The starting design was a 90-residue minibinder set against an LLM class flavin-dependent oxidoreductase from Actinomycetes. Every structure and outcome here was computed, and none was measured.

Target sequence: MAERHGFDVLSVFGDLMYQPSLFPLLVAARHTRRIRLGAACLNPFTLHPVEVAGQVAALDLASHGRAYLGLARGTWLQQVGVAQTRPLRRIAETVQIVRRLLAGDDGGFVGREFTVAPGTALRYAPARAGRAGAGGHLGASRPPGPPPRSPTR

Starting design: MEYLVEIILNNPVALEKNFPFDDDPDKWIRLVAVIHREGDGVIISLFRGIIDKDDVDEPGNYRGLRLLSSDRRTWDQIDAVLGDFAHNNR

The binder's first strand paired with target residues D8 to F13. Its first helix lay against target P24, V27 and A28, and its second covered M1, R4, H5 and F7. Each step altered the reference, the best design up to that point.

## Step 1: I8M and Y62M

Binder I8, in the first helix, rested on target P24, V27 and A28, while loop residue Y62 touched P143. The variant outperformed the start in silico and became the reference. M8 gave up A28, and M62 added P144. Flexible methionine may have fitted these prolines better, though neither substitution was tested alone.

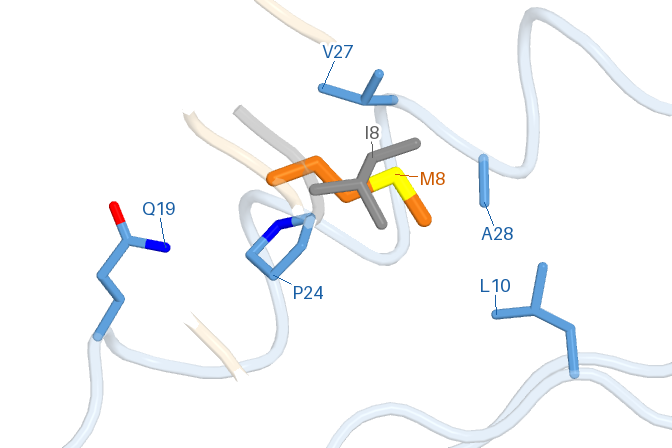
I8M near target P24, V27 and A28, with the old side chain gray, the new one orange and target residues blue. Throughout, dashed lines are the polar contacts of just the one model drawn; the text goes by what most predictions agree on, which may be fewer bonds.

## Step 2: N10D and F47R

Binder N10 ended the first helix against target Q19, and strand residue F47 lay on P144. Predicted binding was greatly reduced. The variant could not be placed reliably, so its contacts were unknown. Putting charged arginine against a nonpolar proline was one plausible cost.

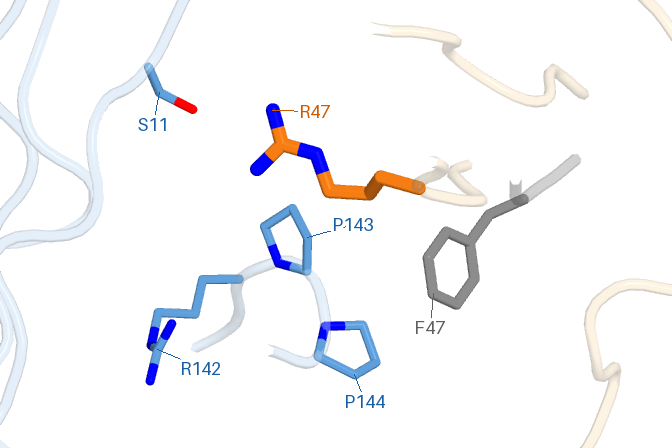
F47R, overlaid on the reference's pose, with target R142, P143 and P144.

## Step 3: L4N and N10L

In the first helix, binder L4 touched target F23 and N10 touched Q19. The variant scored about level with the reference, which stayed. N4 had no lasting partner, while L10 still met Q19, suggesting that this contact did not require a polar side chain.

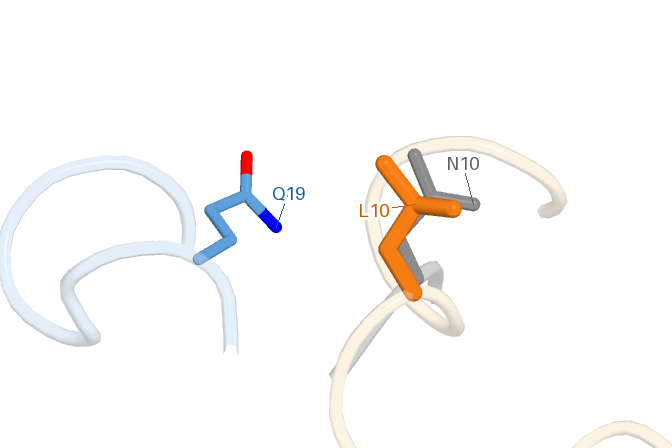
N10L beside target Q19.

## Step 4: E16S and N61K

Binder E16 formed backbone hydrogen bonds with target D8 and V9 and leaned on V9; loop residue N61 grazed S141. Predicted binding was essentially unchanged. S16 lost the packing but kept the hydrogen bonds, and K61 found no partner. The backbone apparently did most of the work at position 16.

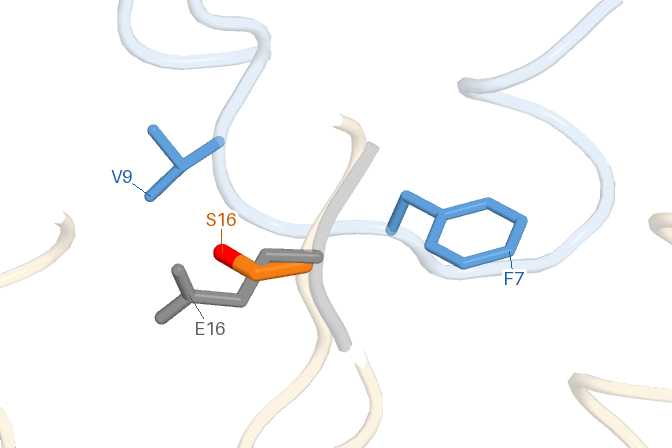
E16S with target F7 and V9.

## Step 5: R63M and G83A

Binder R63, in a loop, brushed target S141, and G83, in the second helix, brushed H5. The score hardly separated this variant from the reference. M63 lost touch with the target, and A83's methyl group settled on H5. Binder D79 lost its salt bridge to target R4, so small gains and losses may have cancelled.

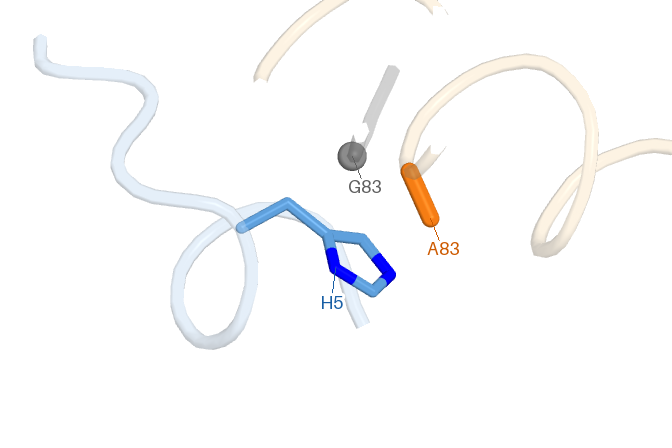
G83A next to target H5.

## Step 6: L15V and E58L

Binder L15, on the first strand, nestled against target A2, F7 and L10, while loop residue E58 touched H137. This pair underperformed in silico. V15 kept the same partners, and L58 lost H137. The shorter valine may have filled its hydrophobic site less completely.

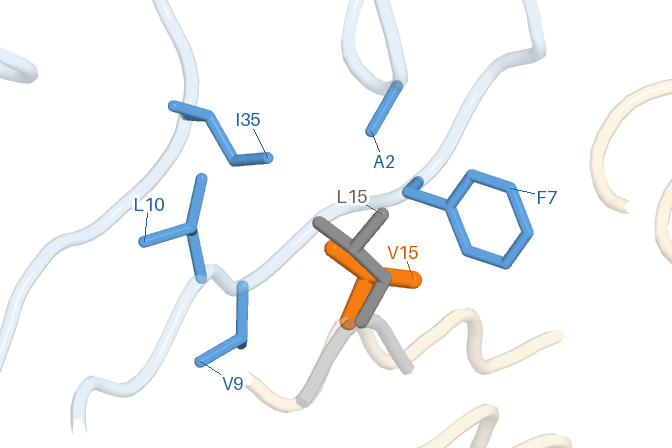
L15V among target A2, F7, L10 and I35.

## Step 7: E16Q and E58D

Binder E16 paired with target D8 and V9, and E58 lay against H137. Predicted binding stayed about the same. Q16 preserved glutamate's contacts without its charge, and D58 let go of H137. That contact thus looked dispensable, casting more suspicion on L15V in the previous step.

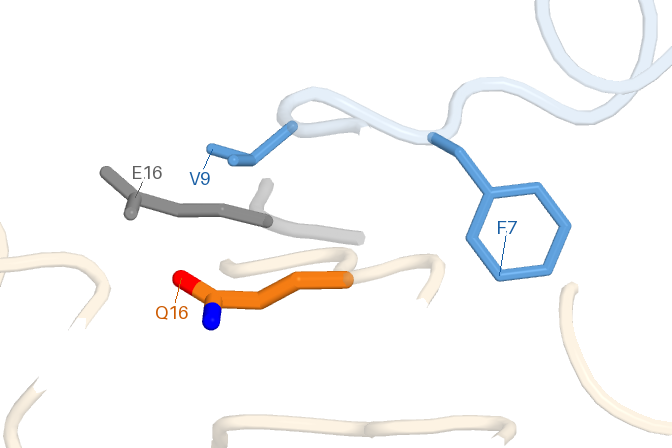
E16Q alongside target F7 and V9.

## Step 8: E2D and V13S

Binder E2, near the N-terminus, had no consistent partner, and strand residue V13 rested on target L10. The variant scored far above the reference and replaced it. D2 just reached target M1, while S13 lightly touched L10 through F13. Such faint contacts did not explain so large a gain.

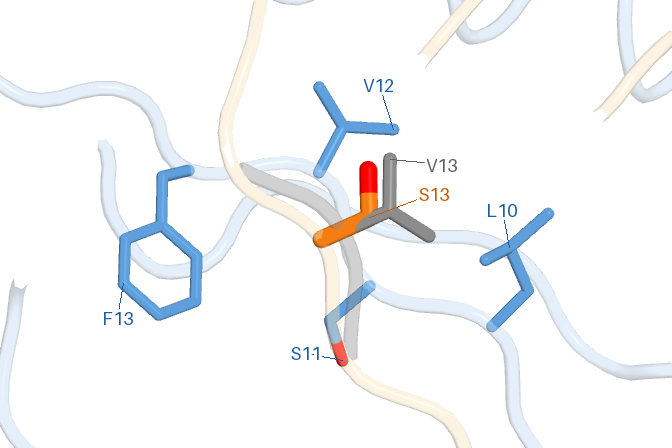
V13S facing target L10, S11, V12 and F13.

## Step 9: P12L and L15I

Binder P12, just before the first strand, shared a backbone hydrogen bond with target F13 and touched F13, Y18 and P146. L15 sat against A2, F7 and L10. The result was a much poorer predicted binder. I15 kept its partners, but L12 lost P146, and binder N11 lost its hydrogen bond to target F13. Proline's rigidity may have organized this loop, although beta-branching at position 15 could also have hurt.

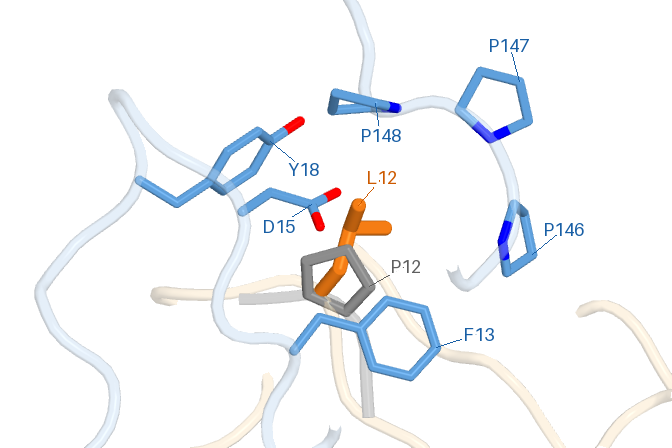
P12L with target F13, Y18 and P146.

## Step 10: M62F and L82N

Binder M62 touched target R142 and P143, and L82, in the second helix, covered F7. By the score, the variant was inferior. The binder shifted: F62 met target F13 and P143, N82 contacted H5 instead of F7, and binder K17 lost its bond to H5. Polar asparagine probably suited the aromatic F7 poorly, but the rigid ring at 62 may have contributed.

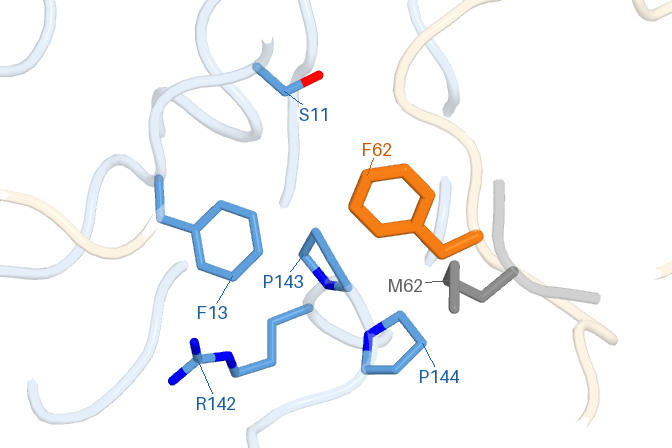
M62F near target F13, R142 and P143.

## Step 11: D2V and D79A

Binder D2 skimmed target M1. D79, in the second helix, touched M1, hydrogen-bonded to H5 and formed a salt bridge with R4. The variant fell far below the reference in silico. V2 held no contact, A79 kept only packing against M1 and H5, and the binder moved. Losing all of D79's polar bonds was a plausible cause, though D2V could have shared the blame.

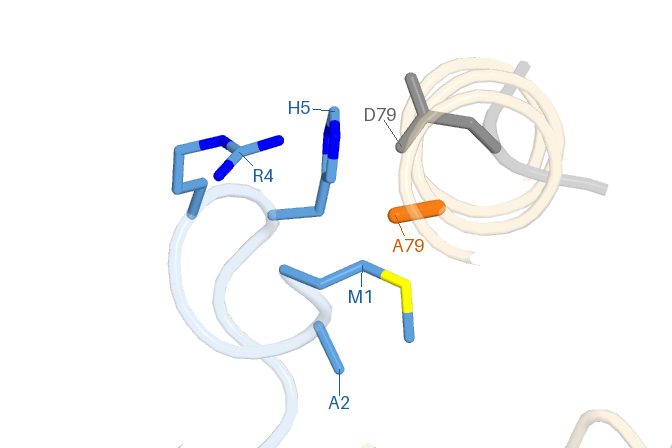
D79A with target M1, R4 and H5.

## Step 12: D2E and R37N

Binder D2 was at the edge of target M1, and R37, on the second strand, lay near the like-charged target R149. Predicted binding dropped sharply, and no dependable placement emerged. Removing a repulsion would normally help, so the contacts offered no explanation. Position 2 had, however, reverted to its starting glutamate.

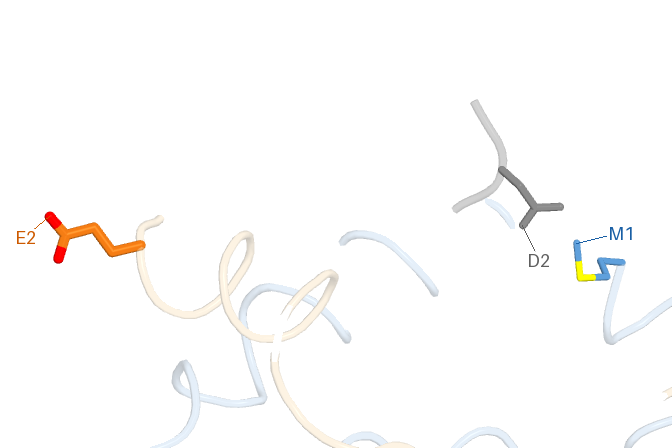
D2E, overlaid on the reference's pose, near target M1.

## Step 13: A14I and E16M

On the first strand, binder A14 paired with the backbone of target S11, and E16 with D8 and V9. The variant underperformed by a wide margin in silico. The pairing survived, but I14 now pressed on target S11 and F13, and M16 stopped packing against V9. Since position 16 had tolerated serine and glutamine, crowding by isoleucine seemed the likelier cause.

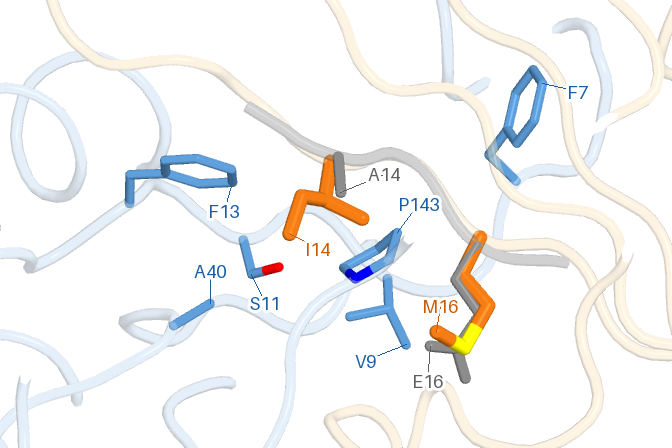
A14I and E16M with target F7, V9, S11 and F13.

## Step 14: V5H and G60D

Binder V5, in the first helix, had no regular partner, and loop residue G60 skirted target S141 to P143. Predicted binding improved, making this the reference. Binder H5 also lacked a partner, whereas D60 hydrogen-bonded to target S11 and Y68 and touched A40. A carboxylate reaching these hydroxyl-bearing residues probably accounted for the gain, though it was not tested separately.

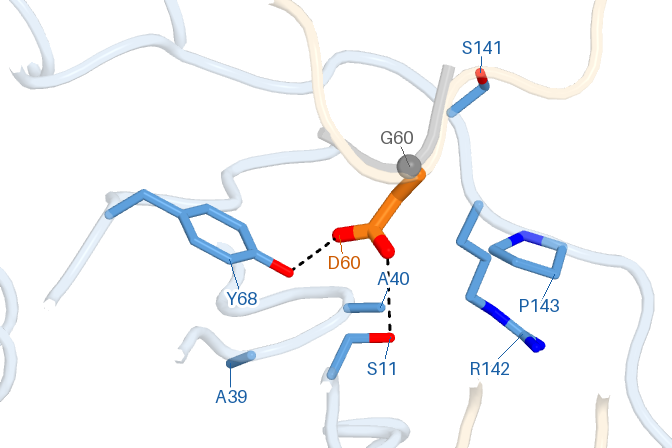
G60D with target S11, A40 and Y68.

## Step 15: Y3F and S13V

Binder Y3, in the first helix, lay on target H31 and T32, while S13 lightly met L10 through F13. The variant scored on a par with the reference, which was retained. F3 added A28, and V13 again rested on L10. Restoring valine at no evident cost suggested that E2D mattered more in step 8, unless Y3F compensated here.

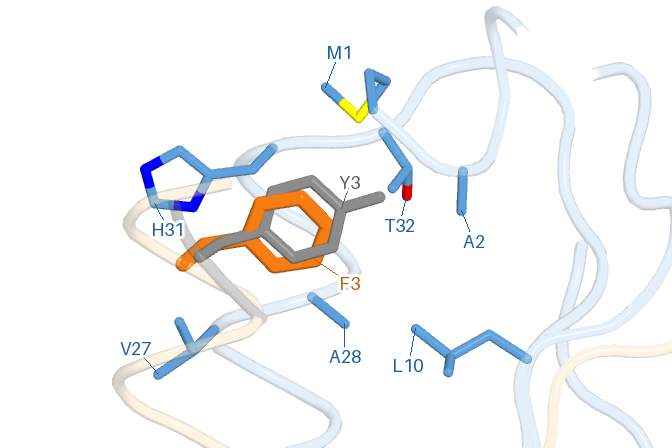
Y3F beside target A28, H31 and T32.

## What the predictions favored

The best design came from step 14 and carried E2D, V5H, I8M, V13S, G60D and Y62M. It was a far better predicted binder than the start.

Final design: MDYLHEIMLNNPSALEKNFPFDDDPDKWIRLVAVIHREGDGVIISLFRGIIDKDDVDEPDNMRGLRLLSSDRRTWDQIDAVLGDFAHNNR

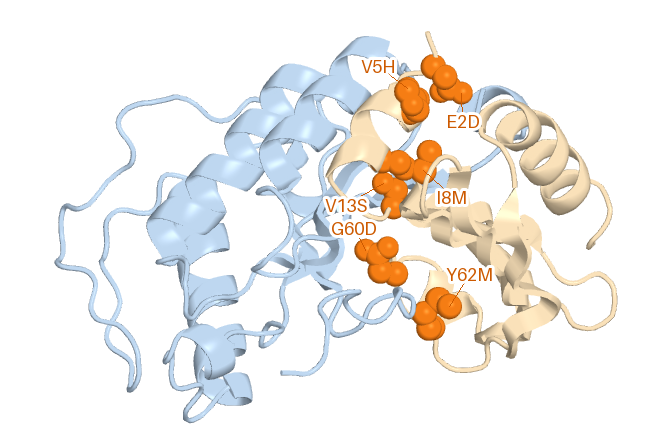
The final complex, target pale blue and binder pale orange, with side chains that differ from the start as orange spheres.

The predictions favored a binder strand paired with target D8 to F13, with proline at binder position 12, a small residue at 14 and leucine at 15. Positions 13 and 16 seemed more forgiving. Around this strand, they favored hydrophobic side chains at 82 against target F7, and at 47 and 62 against the P143–P144 stretch. Aspartate suited position 60 beside target S11 and Y68, position 79 beside R4 and H5, and, for unclear reasons, position 2.

Because substitutions came in pairs, each preference remains an inference. The changes to avoid appeared to be bulk at 14, beta-branching at 15, polar or charged groups at 47 and 82, and loss of P12, D2 or D79.